The starting design was a 93-residue minibinder set against a DUF6504 domain-containing protein from Chloroflexota. All structures and outcomes here came from computation, not from measurement.

Target sequence: MTYLWPDGDPIEVQADALGTPLQFTWQGQSHAVERVARRWRVDVDWWRGRVWREYFKLTTQTGLLVVIYRDFMGDTWYLQRLYD

Starting design: QISVNEAVGVIAAGLMDSPEDLALDVLLLGRQDPNVVGKAISNIGAVDRIEKIVKQYVKENDVSKKDKKVLDEVIKLAKKHHIDFNAHIQPVQ

A model of the two together, with the target as the first chain:
Amino acid sequence: MTYLWPDGDPIEVQADALGTPLQFTWQGQSHAVERVARRWRVDVDWWRGRVWREYFKLTTQTGLLVVIYRDFMGDTWYLQRLYD
Amino acid sequence: QISVNEAVGVIAAGLMDSPEDLALDVLLLGRQDPNVVGKAISNIGAVDRIEKIVKQYVKENDVSKKDKKVLDEVIKLAKKHHIDFNAHIQPVQ
């Protein structure tokens, strides 16, 4: 079972120099990144808009498995999916 | 009231993740608005790939008649809304 935020739930992220998340704060709680299982970029551009993001499927030391992303259009980070 | 941008973001992310989660996302979003989901799939340029994923999901799972109709309608709308493709989805390692 998974939980999905289609428009993203805002997070604050500390990333390294390569843009890899090291820690994020979500809904007032800090989550240190344990392992990045997958990393990919999406650049979808059409006449009404653009989705330009970098996604990370990762585990945290607090026991979460999530998908988060950086939105390059606004240089902001969001949580998209939480696995149960 | 999902927008095309929101649907694009979910579906494009799912293409690099899990086919089962992608098919389920297409179904759940398609129940709300199959036309928006069809447009999103068309804008991504992955109609054929997503059709294969959805068909495999239906084969491997106990999908109701109602849900099969939702998935069929989404794919039909995606084929109808064909647009010139300009999408790049790439793994980064």
């Amino acid at each position: 079972m998974t939980y999905l935020w289609p428009d993203g739930d805002p997070i604050e992220v500390q990333a390294d120099a390569l843009g890899t998340p090291l820690q994020f704060t979500w809904q007032g709680q800090s989550h240190a990144v344990e392992r990045v299982a997958r990393r990919w970029r999406v650049d979808v551009d059409w006449w009404r808009g653009r989705v330009w993001r970098e996604y990370f499927k990762l585990t945290t030391q607090t026991g979460l498995l999530v998908v988060i992303y950086r939105d390059f259009m606004g240089d902001t980070w969001y949580l998209q999916r939480l696995y149960d | 009231q999902i927008s095309v941008n929101e649907a694009v973001g979910v579906i494009a992310a799912g293409l690099m993740d899990s086919p089962e989660d992608l098919a389920l996302d297409v179904l759940l979003l398609g129940r709300q608005d199959p036309n928006v989901v069809g447009k999103a799939i068309s804008n991504i340029g992955a109609v054929d790939r997503i059709e294969k994923i959805v068909k495999q999901y239906v084969k491997e799972n106990d999908v109701s008649k109602k849900d099969k109709k939702v998935l069929d309608e989404v794919i039909k709308l995606a084929k109808k809304h064909h647009i010139d493709f300009n999408a790049h989805i790439q793994p980064v390692q």

The binder lay against the target mainly through its first helix and a strand near its C terminus. Along the helix, Val4, Asn5 and Val8 met target Trp46, Glu6 and Val10 faced the target's N-terminal segment, and Ala12, Ala13 and Met16 rested on target Val42, Tyr55 and Trp40, respectively. Binder Asp17 formed a salt bridge with target Lys57, as did Asp25, in the second helix, with target Arg81. The binder's strand paired with target residues Arg39 to Asp45 through backbone hydrogen bonds. Each mutant was made from, and compared with, the best design up to that point, called the parent sequence.

## Mutant 1: A13E

A13E was predicted to diminish binding. In the first helix, the methyl group of Ala13 had rested against target Tyr55. With glutamate there, the binder could not be placed reliably, so no new contacts could be read. A longer, charged side chain probably fitted poorly where the helix came so close to the target.

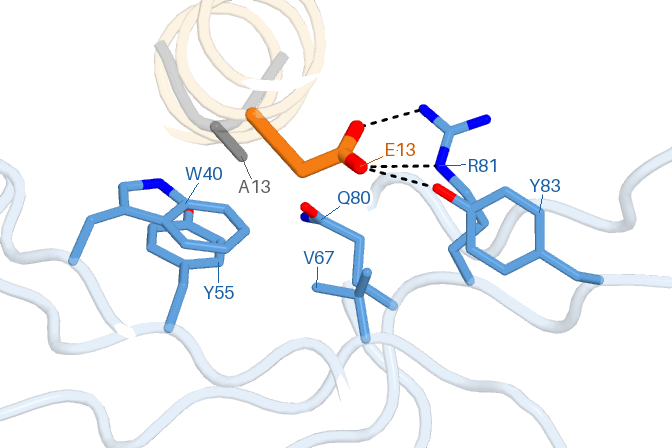
The A13E site, with the old side chain in gray, the new one in orange, and target residues including Trp40, Tyr55 and Arg81 in blue. The close-ups each come from a single predicted structure, whose polar contacts are dashed; some don't hold up in repeat predictions, and the text doesn't count them.

## Mutant 2: N43I

N43I gave a predicted gain and was carried forward. Both the old asparagine and the new isoleucine, in the third helix, lay against target Trp46, but a hydrocarbon side chain plausibly suited the indole ring better than a polar amide did. Nearby, binder Asn5 gained a hydrogen bond to Trp46, while binder Val8 lost contact with it.

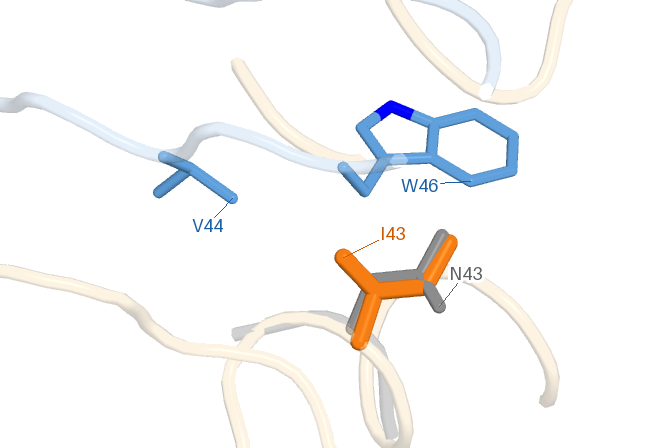
The N43I edit beside target Val44 and Trp46.

## Mutant 3: D17E

Predicted affinity was lower with D17E. In the parent sequence, Asp17 of the first helix formed salt bridges with target Arg38 and Lys57, made a backbone hydrogen bond to Arg38 and leaned on target Trp40. Glutamate kept the Lys57 bridge but otherwise turned to target Arg81 and Tyr83, and binder Ala13 lost its backbone hydrogen bond to Trp40. Since the charge was unchanged, the extra methylene seemed to have put the carboxylate in a less useful place.

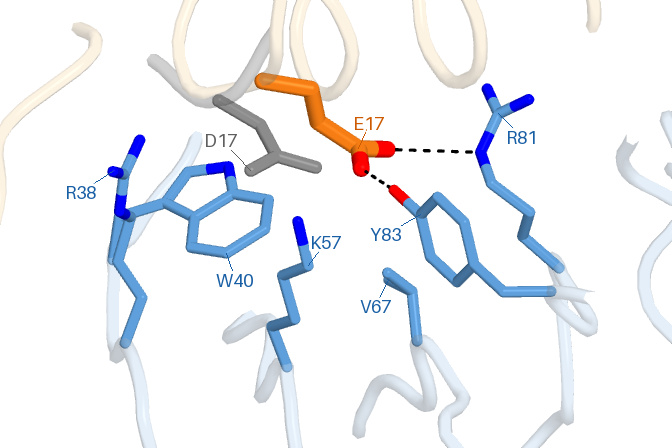
The D17E edit among target Arg38, Trp40, Lys57, Arg81 and Tyr83.

## Mutant 4: F85Y/A87N

The pair F85Y/A87N was expected to reduce affinity. Binder Phe85, in the loop before the strand, had only grazed target Trp47, whereas tyrosine settled against it. In the strand, Asn87 kept alanine's contact with target Val44 and added a hydrogen bond to the backbone of target Asp45. Elsewhere, however, binder Val4 and Asn5 lost interactions with target Trp46, and binder Asp17 lost its backbone bond to target Arg38. The new contacts may have come at the first helix's expense, though neither edit could be blamed alone.

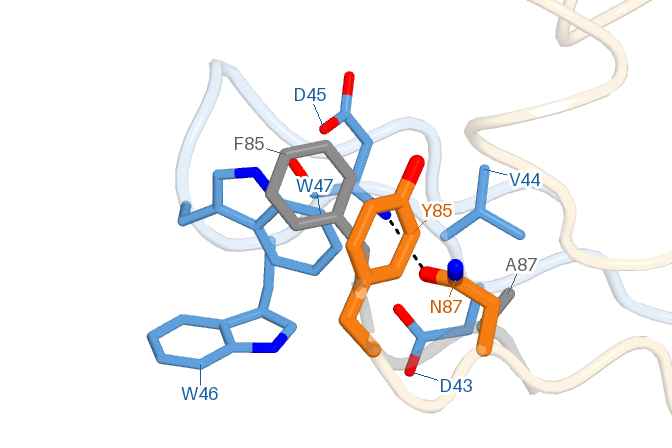
The F85Y/A87N edits alongside target residues Asp43 to Trp47.

## Mutant 5: V4H/A13I

V4H/A13I brought a large predicted loss. Both edits lay in the first helix, where Val4 had touched target Trp46, and Ala13 had contacted target Tyr55 and made a backbone hydrogen bond to target Trp40. No dependable model of the complex emerged. Crowding by the branched isoleucine would agree with the A13E result, but the more polar histidine could also have contributed.

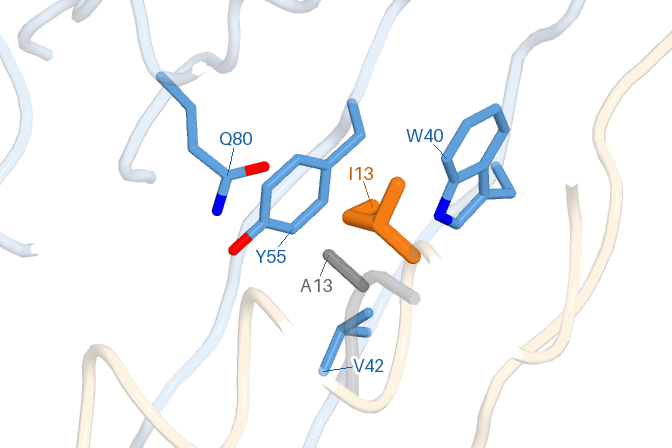
The A13I edit with target Trp40, Val42, Tyr55 and Gln80.

## Mutant 6: A13W

On its own, A13W was predicted to be severely damaging. Alanine's close fit against target Tyr55 and Trp40 gave way to a complex whose arrangement was uncertain. Aromatic neighbours can make tryptophan look attractive, but an indole needs room before it can stack. With acidic, aliphatic and aromatic replacements all appearing in poorer designs, size was the likeliest common problem at this position.

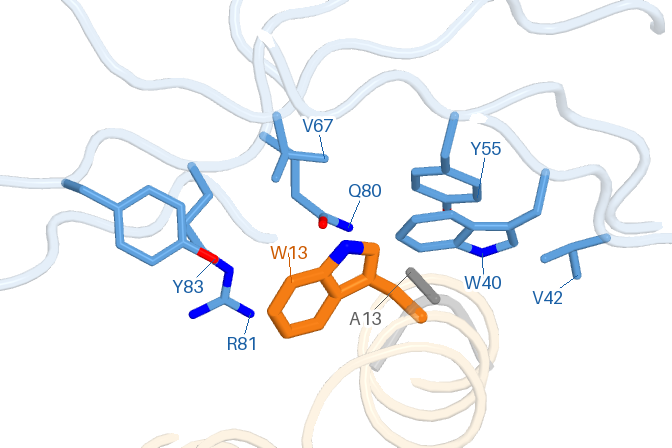
The A13W edit amid target residues including Trp40, Val42, Tyr55 and Tyr83.

## Mutant 7: D25W

D25W was predicted to diminish binding. Asp25, in the second helix, had formed a salt bridge with target Arg81, and tryptophan instead spread across target Thr2, Tyr3, Leu4 and Arg81. Binder Asp17 picked up a bridge to Arg81 but lost its backbone bond to target Arg38 and its contact with target Trp40, and the backbone bond from binder Ala13 to Trp40 also disappeared. The broader surface apparently did not repay the lost charge pair and the disturbance along the first helix.

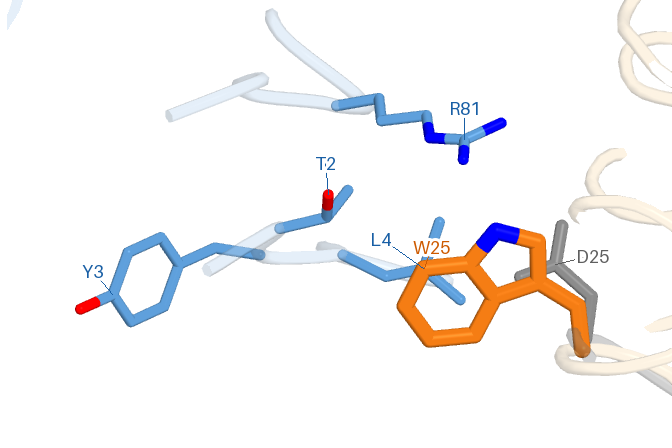
The D25W edit next to target Thr2, Tyr3, Leu4 and Arg81.

## Mutant 8: A12V

A predicted loss followed from A12V. Valine sat on target Val42 just as alanine had, but its neighbour in the first helix, Ala13, lost its contacts with target Trp40 and Tyr55, and binder Asp17 lost its backbone bond to target Arg38. A new salt bridge between binder Glu6 and target Arg53 did not make up the difference. The added methyl groups may have propped the helix away from the target.

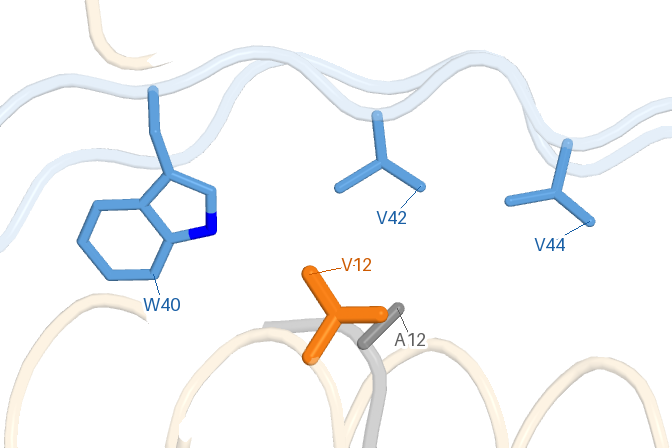
The A12V edit facing target Trp40, Val42 and Val44.

## Mutant 9: E6T

E6T was predicted to boost binding greatly, and it joined N43I in the parent sequence. Glu6, early in the first helix, had held its negative charge close to that of target Asp7. Threonine hydrogen-bonded to Asp7 and nestled against both it and target Pro6, so a likely repulsion was replaced by a favorable polar contact. At target Trp46, binder Val8 regained its contact and binder Asn5 gave up its hydrogen bond.

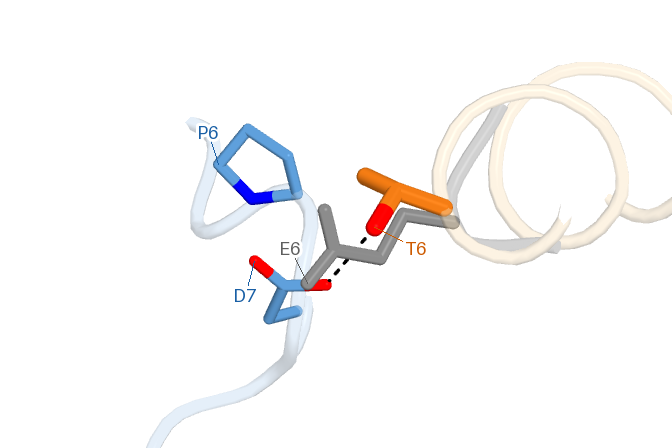
The E6T edit beside target Pro6 and Asp7.

## Mutant 10: D17Y/P91I

With D17Y/P91I, predicted affinity was much lower. Binder Tyr17 still touched target Trp40 but lacked aspartate's salt bridges to target Arg38 and Lys57. In the binder's strand, Pro91 had only brushed target Arg39 and Trp40, and isoleucine made fuller contact with Trp40. Removing the charge from a basic patch was the more obvious suspect, given the sensitivity seen with D17E, although the two edits were not separated.

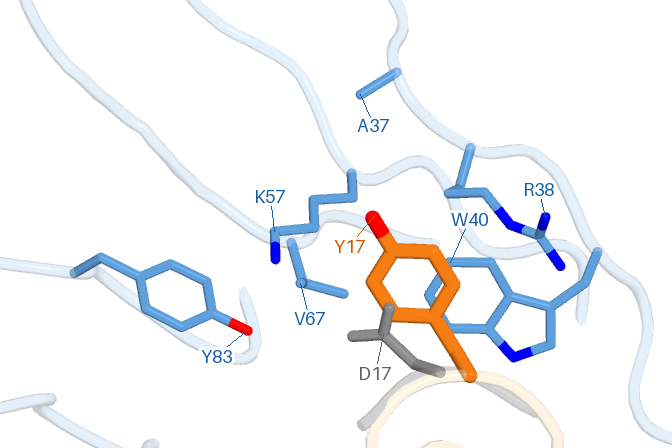
The D17Y edit with target residues including Arg38, Trp40, Lys57 and Tyr83.

## Mutant 11: G14A/F85G

G14A/F85G was predicted to be advantageous, and both edits entered the parent sequence. Neither binder position had been in consistent contact with the target. Afterwards, Ala14 in the first helix lightly touched target Arg81, and Gly85 in the loop skimmed target Asp45 and Trp46. Binder Asp21 also gained a salt bridge with Arg81, and binder Asn5 came to rest on Trp46. Alanine may have steadied the helix, or glycine may have eased the loop's path into the strand, but the credit belonged to the pair.

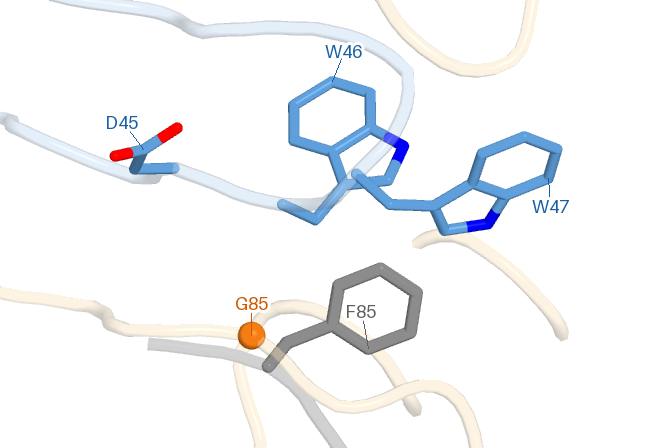
The F85G edit near target Asp45, Trp46 and Trp47.

## Mutant 12: A12F

A12F was expected to reduce affinity. Phenylalanine kept alanine's contact with target Val42 and reached target Val44 as well, so the contacts alone did not explain the result. Taken with A12V, it suggested that this spot on the first helix had little room for more than a methyl group.

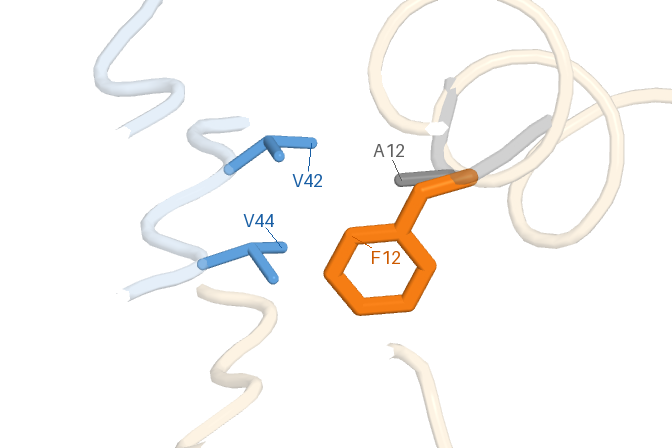
The A12F edit against target Val42 and Val44.

## Mutant 13: Q90L

Q90L was predicted to be tolerated, with no clear change, and was not kept. Glutamine and leucine at this strand position made the same backbone pairing with target Arg41. That interaction used no side-chain atoms, which probably explained why swapping a polar residue for a nonpolar one mattered so little.

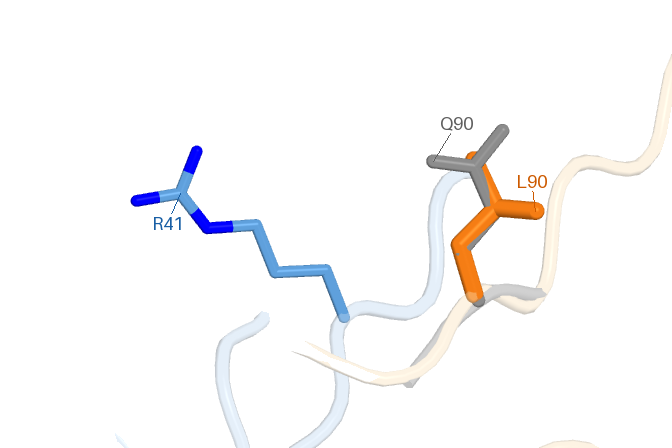
The Q90L edit opposite target Arg41.

## Mutant 14: I43N/P91V

Predicted affinity was lower for I43N/P91V. The restored asparagine in the third helix still met target Trp46, while Val91 in the strand lost proline's faint contacts with target Arg39 and Trp40. Binder Ile44 gained a contact with target Val44 as binder Ala87 lost its own, and binder Val92 parted from Trp40. The outcome matched the earlier preference for isoleucine at position 43, though a cost from P91V could not be excluded.

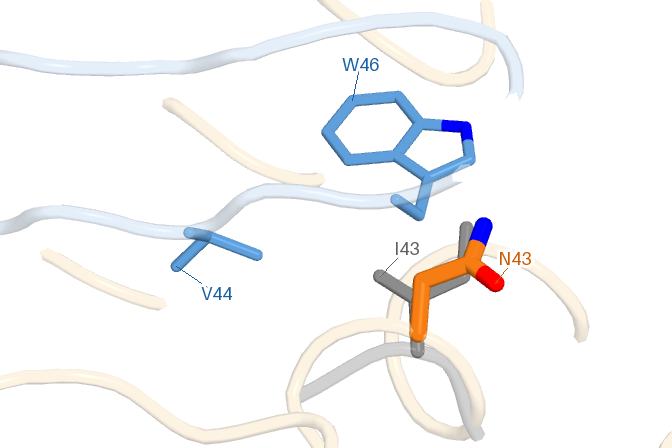
The I43N edit beside target Val44 and Trp46.

## Mutant 15: H88N

H88N left predicted affinity essentially unchanged, and the parent sequence kept histidine. Asparagine preserved the main-chain hydrogen bonding between the binder's strand and target Asp43. As at position 90, the backbone appeared to do the work.

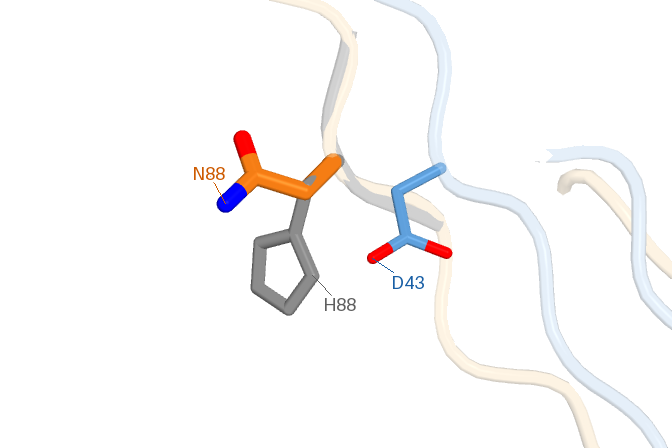
The H88N edit opposite target Asp43.

## Mutant 16: I43R/D84N

I43R/D84N was predicted to be damaging. Where Ile43 of the third helix had lain against target Trp46, arginine formed a salt bridge with target Asp45 and came close to the positive charge of target Arg48. In the binder's loop, residue 84 merely traded a glancing contact with Trp46 for one with target Trp47. Lost nonpolar packing and charge repulsion plausibly outweighed the new bridge, but neither edit was tested alone.

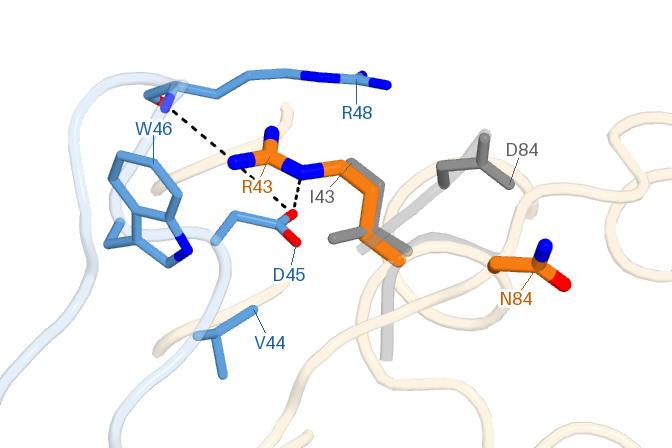
The I43R/D84N edits with target Val44, Asp45, Trp46 and Arg48.

## The best design and what the target favored

The best design was mutant 11, which carried E6T/G14A/N43I/F85G. Its predicted affinity was much higher than that of the starting design, and its interface was modelled with confidence.

Final sequence: QISVNTAVGVIAAALMDSPEDLALDVLLLGRQDPNVVGKAISIIGAVDRIEKIVKQYVKENDVSKKDKKVLDEVIKLAKKHHIDGNAHIQPVQ

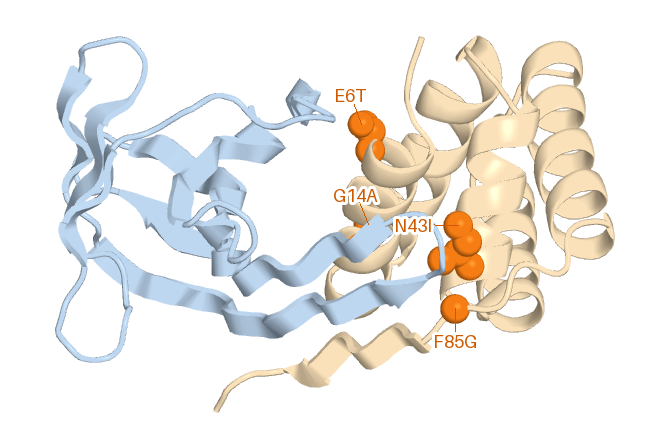
The whole final complex, with the target in pale blue, the binder in pale orange and the side chains that differ from the start as orange spheres.

The predictions favored a binder that paired a strand with target Arg39 to Asp45 and held a helix close beside it. Binder positions 86, 88, 90 and 92 supplied the backbone bonds, and 88 and 90 each accepted a different side chain. Between them, Ala87 and Ile89 offered nonpolar surfaces to target Val44 and Val42. On the helix, alanine was preferred at positions 12 and 13, facing target Val42 and Tyr55. Target Trp46 was best served by a largely nonpolar surround, including binder Val4, Val8 and Ile43, and binder Ala14 and Gly85 were favored as a pair.

Among the polar contacts, the predictions preferred a small neutral hydrogen-bond donor, threonine, at binder position 6 beside target Asp7. They favored aspartate at 17 for target Arg38 and Lys57, and at 25 for target Arg81, which binder Asp21 also engaged. They weighed against larger side chains at 12 or 13, an acid next to target Asp7, a longer or uncharged residue at 17, polar residues at 43, and trading a salt bridge for aromatic bulk.